# Mutants of a minibinder against an Alteromonadales orphan protein

The starting design is an 81-residue minibinder with four helices, and its target is an orphan protein from Alteromonadales, possibly a single domain of it.

Target sequence: MLVAHYIDAALNVAKNFEQLDNPLLQEYYLRRTHHEIINKMCDPLTHNAIRKQCLHQLHKPLLALKRFYISHNSRAKFLLLEREARILSHEFNPF

Starting design: SDEEFEEFEKLLKKFLKKLDEKDETFSKLVNKPVSADISLDETEKAFEKALEKYAKGSKDGDKLIKLYKNMKKNGKEVLSN

In silico complex, binder last:
Amino acid sequence: MLVAHYIDAALNVAKNFEQLDNPLLQEYYLRRTHHEIINKMCDPLTHNAIRKQCLHQLHKPLLALKRFYISHNSRAKFLLLEREARILSHEFNPF
Amino acid sequence: SDEEFEEFEKLLKKFLKKLDEKDETFSKLVNKPVSADISLDETEKAFEKALEKYAKGSKDGDKLIKLYKNMKKNGKEVLSN
């Protein structure tokens, strides 16, 4: 619930950078959002309910990063992030 | 909150227009291709330096800096508890 609202809001900030044609900050906010979710999903000190929410919401920043990197001819950077997320979500699955 | 994010977006748009015109260092980073390997720390430092240099001291700029810091803090609180 709160994790989903945070993710949606952060992705809306990234949309502003897209509208202003600022790919540097667009990439920054997208990757920052993704990184925070990954870090919390993988943190054993985080309450298990929050870790489950991070896993459930992980697809949102990944999809936004996919669209961003493909539109900027940088698919390789996305594939690295997707592979990392797949490995970590398997290794640190809170379910 | 949604209201804080909406106001942040509004102030951010004004600031980025000004920044594109005035900061050569930030402009050089923005002009690099997305495929270039620029660290998140480097980008964050450049953006925060630009906020201190070009936004701090004005009413709208000080509010933008406050909202930016609040968003970082709120993200940590949501994900920490």
């Amino acid at each position: 619930m709160l994790v989903a609202h945070y993710i949606d809001a952060a992705l809306n900030v990234a949309k502003n950078f897209e509208q202003l044609d600022n790919p540097l900050l667009q990439e920054y906010y997208l990757r920052r959002t993704h990184h925070e979710i990954i870090n919390k999903m993988c943190d054993p000190l985080t309450h298990n309910a929050i870790r489950k929410q991070c896993l459930h919401q992980l697809h949102k920043p990944l999809l936004a990063l996919k669209r961003f990197y493909i539109s900027h001819n940088s698919r390789a950077k996305f594939l690295l992030l997707e592979r990392e997320a797949r490995i970590l979500s398997h290794e640190f699955n809170p379910f | 909150s949604d209201e804080e994010f909406e106001e942040f977006e509004k102030l951010l748009k004004k600031f980025l227009k000004k920044l594109d015109e005035k900061d050569e260092t930030f402009s050089k980073l923005v002009n690099k291709p997305v495929s270039a390997d620029i660290s998140l720390d480097e980008t964050e430092k450049a953006f925060e330096k630009a906020l201190e240099k070009y936004a701090k001291g004005s009413k709208d700029g000080d509010k933008l800096i406050k909202l930016y810091k609040n968003m970082k803090k709120n993200g940590k609180e949501v994900l920490s508890n």

All structures and effects on binding here are computed, not measured.

On binder helix 1, Phe5, Phe8, Leu12 and Leu16 cover a nonpolar stretch that includes target Ala9, Val13, Phe17 and Leu20. Binder Phe26, Val30, Thr43 and Phe47, from helices 2 and 3, gather around target Leu24 and Leu25, while binder Glu44 hydrogen-bonds to target Tyr28 and forms a salt bridge with target Arg32. The loop between these helices sets binder Val34 against target Phe68, Tyr69 and His72. The end of helix 4 reaches target Leu2, Val3, Glu36 and Lys40.

Each mutant is made from, and compared with, the best design so far, called the baseline. Target residues are marked as such, and all others belong to the binder.

## 1. Leu12 to Ile

Editing Leu12 to Ile in helix 1 improves the modelled interface, and this mutant becomes the baseline. Both isomers lie against target Phe17. Elsewhere, Val78 gains contact with target Tyr6, while Lys13 loses its hydrogen bond and contact with target Asn16, and Glu44 its salt bridge to target Arg32. Branching nearer the backbone may shift how the helix sits, but the contacts do not clearly explain the gain.

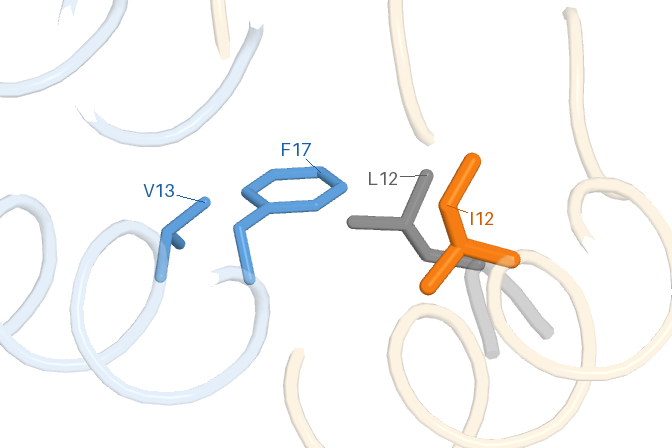
Leu12 to Ile beside target Val13 and Phe17, with the old side chain gray, the new one orange and the target's residues blue. These views use one predicted model apiece and draw its polar contacts as dashes; the text follows the consensus of the predictions, so the two can differ.

## 2. Ile38 to Val and Val78 to Ala

Ile38 to Val in the loop and Val78 to Ala in helix 4 give a predicted gain, and both carry forward. Val38 only grazes target Leu24, where isoleucine rests against it. Ala78 keeps target Tyr6 but gives up target Leu2, and Ser80 loses its hydrogen bond to target Lys40. Smaller side chains might let the rest of the binder settle better, though neither edit can be credited alone.

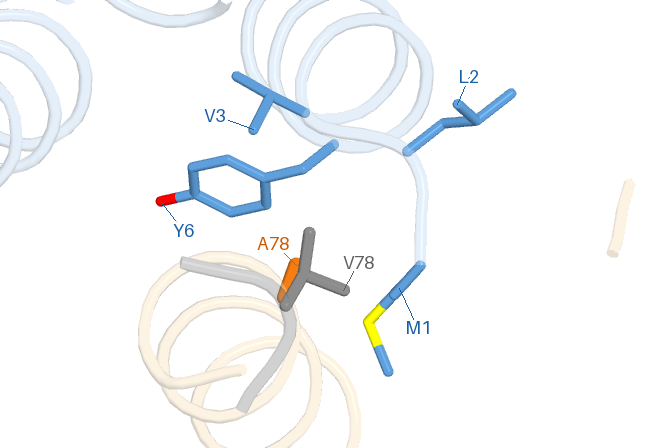
Val78 to Ala, with target Met1, Leu2, Val3 and Tyr6.

## 3. Thr43 to Val and Asn74 to Lys

With Thr43 to Val and Asn74 to Lys, the modelled interface deteriorates sharply, so the baseline stays. In helix 3, valine meets target Leu24 and Tyr28 just as threonine does. In helix 4, position 74 has no steady partner on the target in either form, though nearby Lys72 gains contact with target Arg32. Little in these contacts accounts for so large a loss.

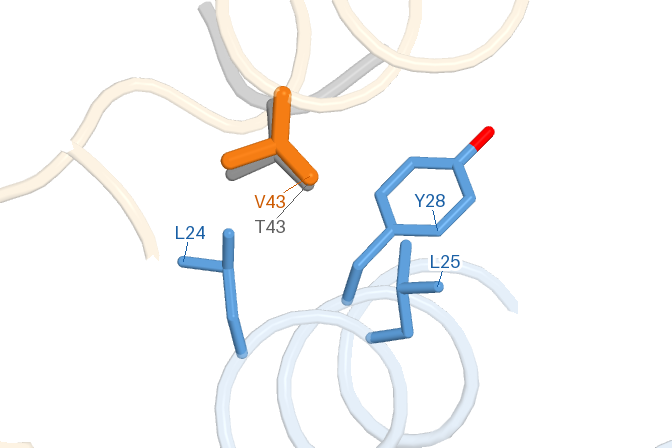
Thr43 to Val among target Leu24, Leu25 and Tyr28.

## 4. Asn74 to Lys

Asn74 to Lys alone weakens the modelled interaction and is not kept. Neither side chain touches the target consistently, so the cause may be indirect, perhaps the extra positive charge on a helix already rich in lysine. The loss is smaller than with the preceding pair, suggesting that Thr43 to Val contributes there too.

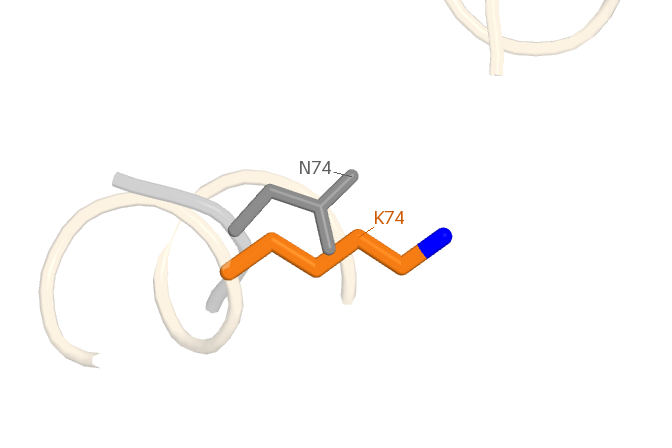
Asn74 to Lys, with no target residue near enough to draw.

## 5. Val38 to Ile and Asn74 to Lys

Combining Val38 to Ile with Asn74 to Lys brings a predicted loss, and both are dropped. The restored isoleucine touches target Glu27, Leu29 loses target Leu24, and Lys74 still has no steady contact. Since the lysine is unfavorable by itself, this shows only that isoleucine does not rescue it.

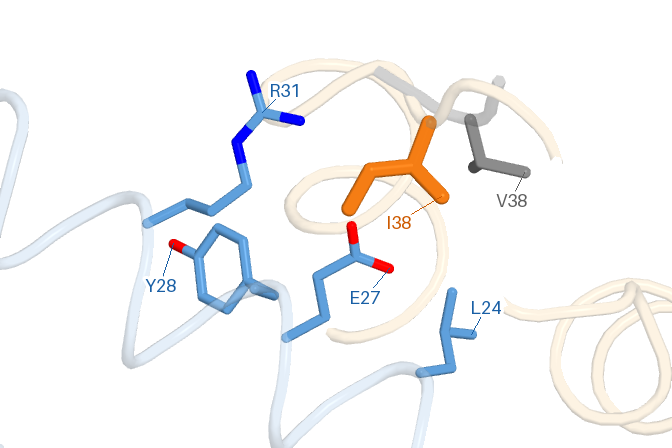
Val38 to Ile near target Leu24, Glu27, Tyr28 and Arg31.

## 6. Thr43 to Val

The modelled interaction gets weaker with Thr43 to Val alone, so threonine stays. Contacts with target Leu24 and Tyr28 persist, and Leu79 adds one with target Ile37. Valine has nearly threonine's shape, with a methyl in place of the hydroxyl. That hints at a role for the polar group, although no hydrogen bond from it to the target appears.

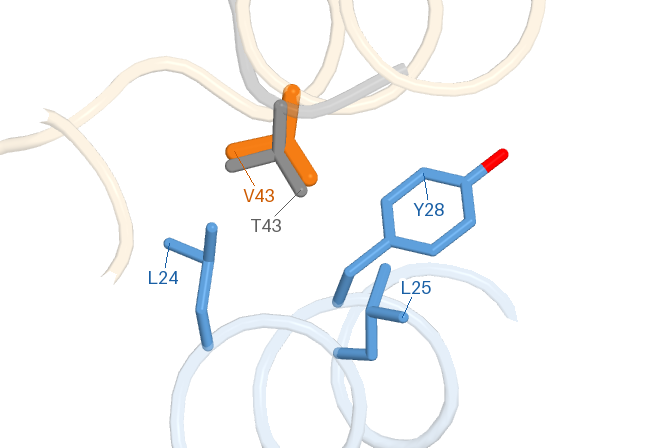
Thr43 to Val, with target Leu24, Leu25 and Tyr28.

## 7. Leu40 to Met and Phe47 to Trp

Leu40 to Met and Phe47 to Trp, both in helix 3, make the modelled interface deteriorate and are set aside. Methionine retains target Tyr28, Arg31 and His35 and also reaches target Arg32. Tryptophan stays on target Leu25 and hydrogen-bonds to target Tyr29. Leu79 gains target Ile37, but Phe8 loses target Phe17. The new contacts may not repay the cost of a more flexible chain or a bulkier ring.

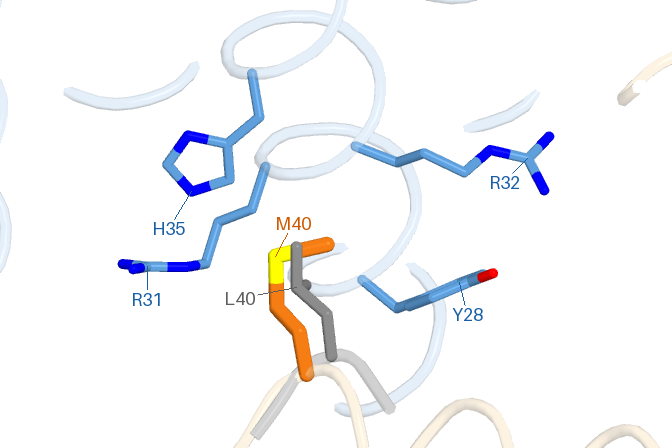
Leu40 to Met beside target Tyr28, Arg31, Arg32 and His35.

## 8. Glu44 to Ala and Ala78 to Gly

A large predicted loss follows Glu44 to Ala and Ala78 to Gly, leaving the baseline unchanged. The mutant cannot be placed reliably on the target, so only the old contacts offer clues. Alanine cannot make Glu44's hydrogen bond to target Tyr28, and glycine removes the methyl that touches target Tyr6 while probably loosening helix 4. Either or both could be responsible.

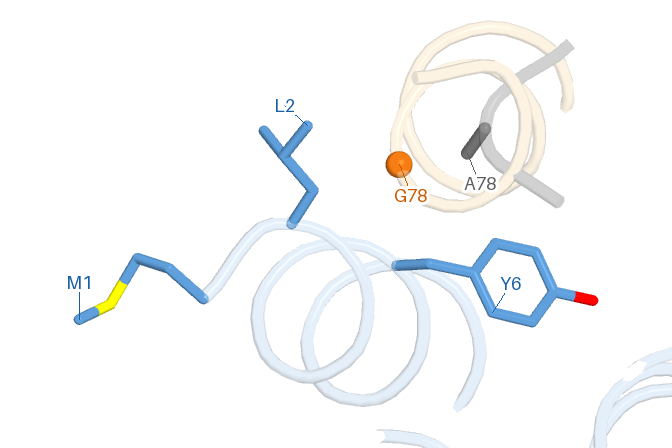
Ala78 to Gly near target Met1, Leu2 and Tyr6.

## 9. Phe47 to Ser

Phe47 to Ser makes the modelled interaction much weaker and is rejected. In the baseline the ring lies against target Leu25, whereas with serine the arrangement of the complex is uncertain. A small polar side chain probably leaves that leucine poorly covered, and may also undermine the binder's own packing.

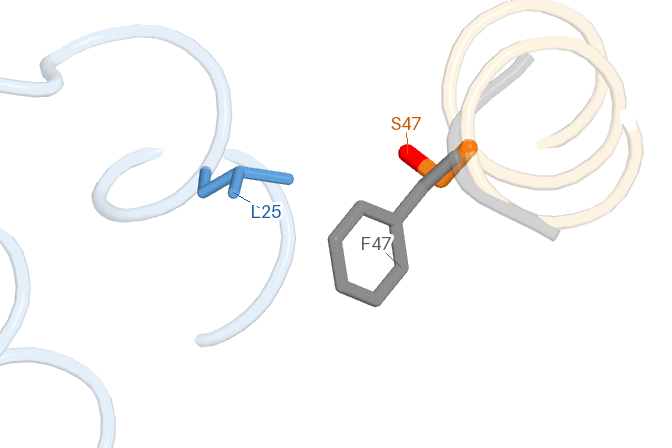
Phe47 to Ser next to target Leu25.

## 10. Val34 to Gly

The modelled interface deteriorates severely with Val34 to Gly, and valine stays. This loop residue nestles against target Phe68, Tyr69 and His72 and makes a backbone hydrogen bond to target Lys77. The mutant has no dependable placement. Glycine removes the nonpolar surface facing those rings and probably makes the loop more mobile.

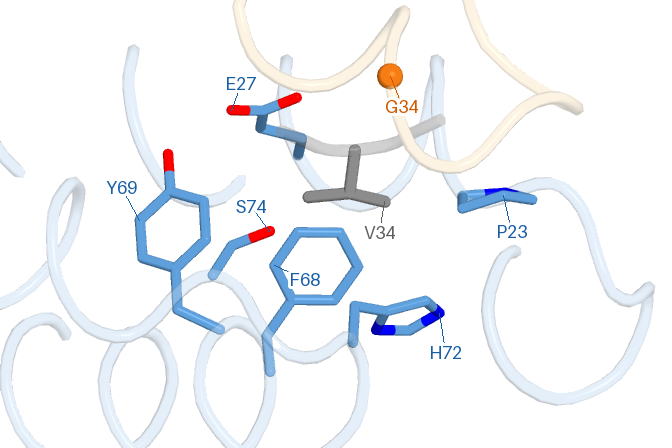
Val34 to Gly, laid onto the baseline's pose, with target Pro23, Phe68, Tyr69 and His72.

## 11. Val34 to Tyr and Ala78 to Leu

Val34 to Tyr with Ala78 to Leu gives a large predicted loss, and neither is kept. The complex is too uncertain for new contacts to be read. Tyrosine may be too bulky for valine's place by target Phe68, Tyr69 and His72, or leucine may crowd target Tyr6. The two effects cannot be separated here.

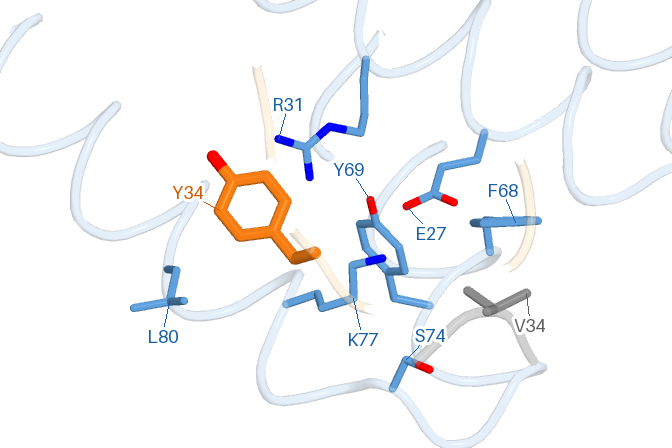
Val34 to Tyr, overlaid on the baseline's pose, near target Glu27, Phe68, Tyr69 and Lys77.

## 12. Val34 to Arg

Val34 to Arg greatly weakens the modelled interaction, so the baseline holds. Again no trustworthy arrangement emerges. A long, charged side chain seems a poor substitute for valine among the target's aromatic rings. Taken with the glycine and tyrosine mutants, this suggests a site suited to something compact and nonpolar.

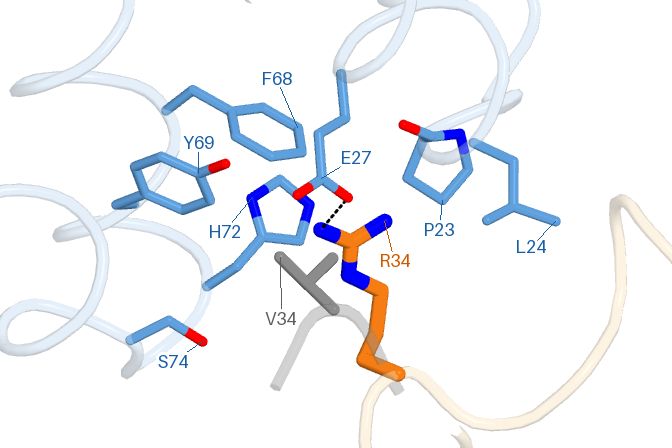
Val34 to Arg among target Pro23, Glu27, Phe68, Tyr69 and His72.

## 13. Glu77 to Gly

Glu77 to Gly in helix 4 causes a steep predicted loss and is discarded. The glutamate has no steady contact with the target, yet without it the binder's position becomes uncertain, so contacts offer no explanation. Glycine favors helices poorly and may unsettle the segment that presents Ala78 and Leu79.

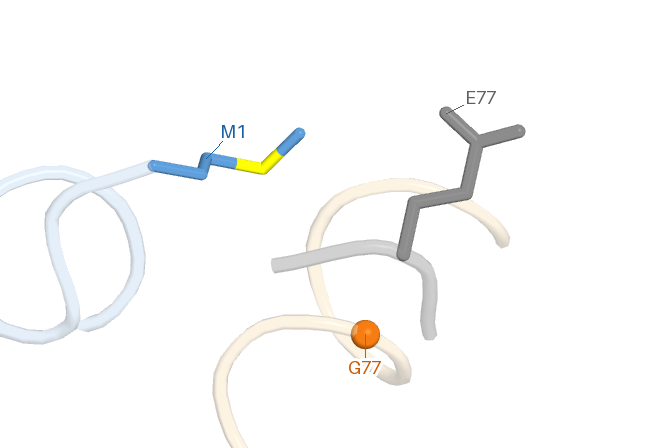
Glu77 to Gly, laid onto the baseline's pose, with target Met1.

## 14. Lys13 to Leu and Phe26 to Gln

With Lys13 to Leu in helix 1 and Phe26 to Gln in helix 2, the modelled interaction gets far weaker, and neither carries forward. In the baseline, Lys13 touches target Leu20 and Phe26 covers target Leu24 and Leu25. The mutant yields no reliable complex. Putting a polar amide against two leucines is a plausible cause, but that edit is not isolated.

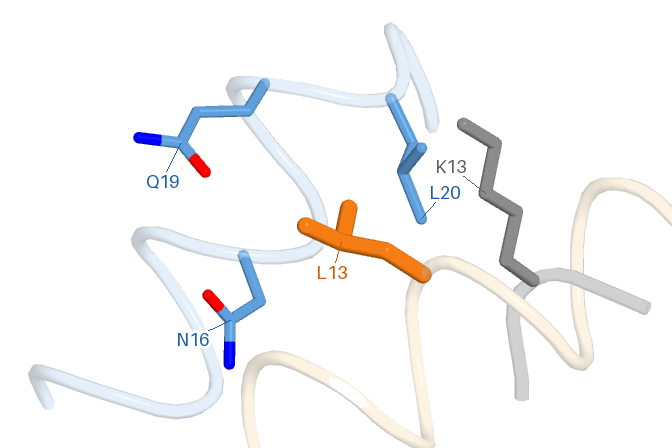
Lys13 to Leu beside target Asn16, Gln19 and Leu20.

## 15. Ile12 to Val and Tyr68 to His

Ile12 to Val and Tyr68 to His strengthen the modelled interaction and enter the baseline together. Valine keeps the contact with target Phe17. In helix 4, where tyrosine only brushes target Tyr28 and Tyr29, histidine forms a hydrogen bond to the latter. Helix 1 also gains: Asp2 hydrogen-bonds to target His5, Phe5 meets target Tyr6, and Phe8 meets target Val13. The smaller polar ring may fit better beside the tyrosines, though the credit belongs to the pair.

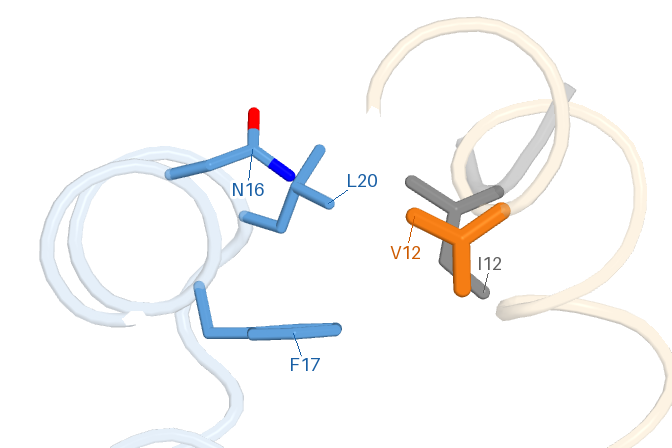
Ile12 to Val, with target Asn16, Phe17 and Leu20.

## 16. Phe5 to Ile and Glu9 to Met

Phe5 to Ile and Glu9 to Met in helix 1 leave the modelled interaction about level, and the baseline is retained. Isoleucine keeps target Ala9 and Val13 but loses target Tyr6, while methionine keeps target Asn16 and adds target Phe17. Asp2 loses its hydrogen bond to target His5, Phe8 leaves target Val13, and Leu16 leaves target Phe17. These changes may offset one another, or the positions may simply be tolerant.

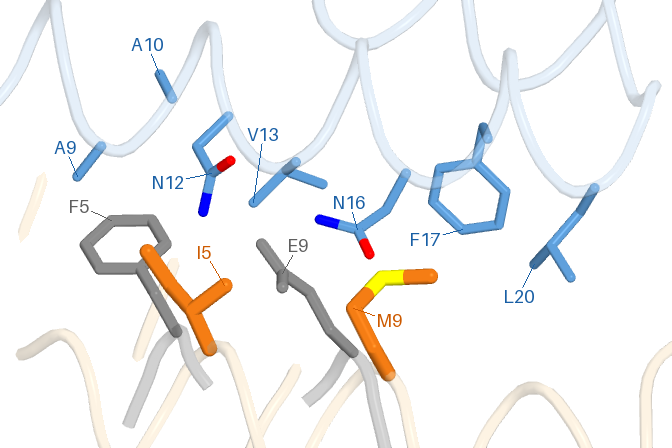
Phe5 to Ile and Glu9 to Met along target Ala9, Val13, Asn16 and Phe17.

## 17. Val12 to Trp

The modelled interface improves with Val12 to Trp, making this mutant the baseline. Valine touches only target Phe17, whereas the broad indole also spans target Asn16. Phe5 leaves target Tyr6 and Ala9 for target Asn12 and Lys15 and gains a backbone hydrogen bond to target Asn16, while Asp2 loses its bond to target His5. The gain may come from the ring's wider coverage, from helix 1 sitting differently, or from both.

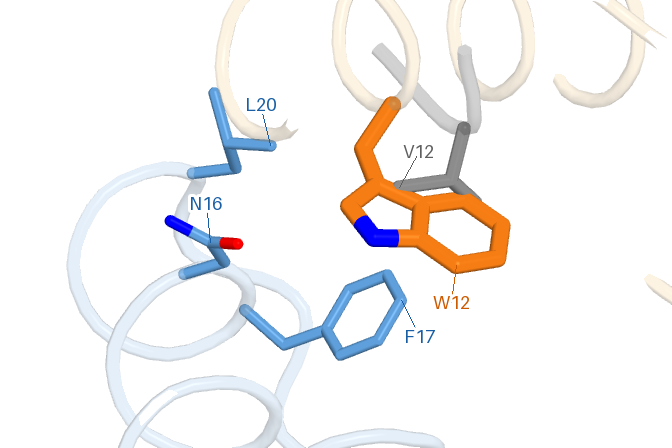
Val12 to Trp beside target Asn16, Phe17 and Leu20.

## 18. Glu44 to Trp and Asn81 to Tyr

Glu44 to Trp and Asn81 to Tyr produce a large predicted loss, and both are dropped. The binder can no longer be placed with confidence. In the baseline, Glu44 hydrogen-bonds to target Tyr28 and pairs with the charge of target Arg32, while the terminal Asn81 only skims target Ile50. Replacing the carboxylate with a bulky neutral ring seems the likelier cause, although the tyrosine may contribute.

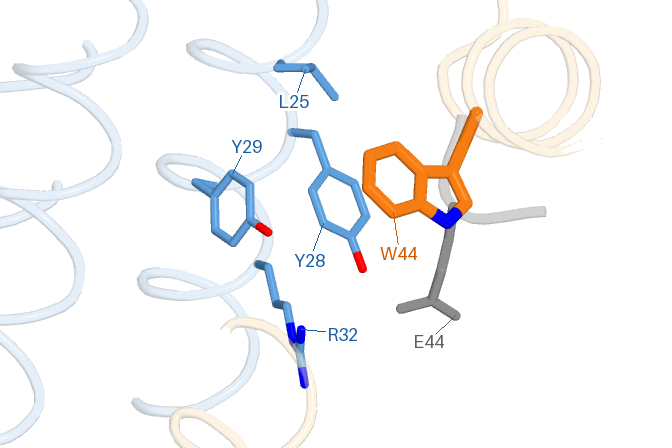
Glu44 to Trp among target Leu25, Tyr28, Tyr29 and Arg32.

## The resulting design

The best design overall is mutant 17: SDEEFEEFEKLWKKFLKKLDEKDETFSKLVNKPVSADVSLDETEKAFEKALEKYAKGSKDGDKLIKLHKNMKKNGKEALSN

It differs from the start by Leu12 to Trp, Ile38 to Val, Tyr68 to His and Val78 to Ala. Its modelled interface is far better than the starting one and is predicted with confidence.

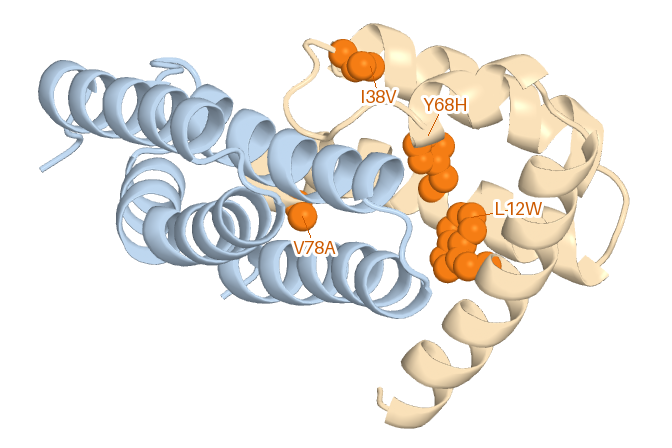
The whole final complex, with the target pale blue, the binder pale orange and the side chains that differ from the start as orange spheres.

## What this target wants from a binder

The predictions favor nonpolar cover in three places. Beside target Phe17, binder position 12 accepts hydrophobic side chains of quite different sizes, with tryptophan in the best design. Target Leu24 and Leu25 are covered by Phe26 and Phe47, and the evidence is firmer for Phe47 because it is edited alone. Against target Phe68, Tyr69 and His72, the compact Val34 fares far better than any mutant replacing it, and its loop supplies backbone hydrogen bonds to target Ser74 and Lys77.

Around target Tyr28, Tyr29 and Arg32, the favored design is more polar. Threonine is preferred to valine at 43, Glu44 offers a hydrogen bond and a complementary charge, and His68 adds a hydrogen bond. Support for Glu44 and His68 comes only from paired edits, as it does for the small Val38 and Ala78.

The predictions argue against serine at 47, glycine or arginine at 34, glycine near the end of helix 4, and lysine at 74. They also favor caution in adding bulk just to gain contacts, as at 40 and 47 together, and in editing residues that have no steady contact with the target.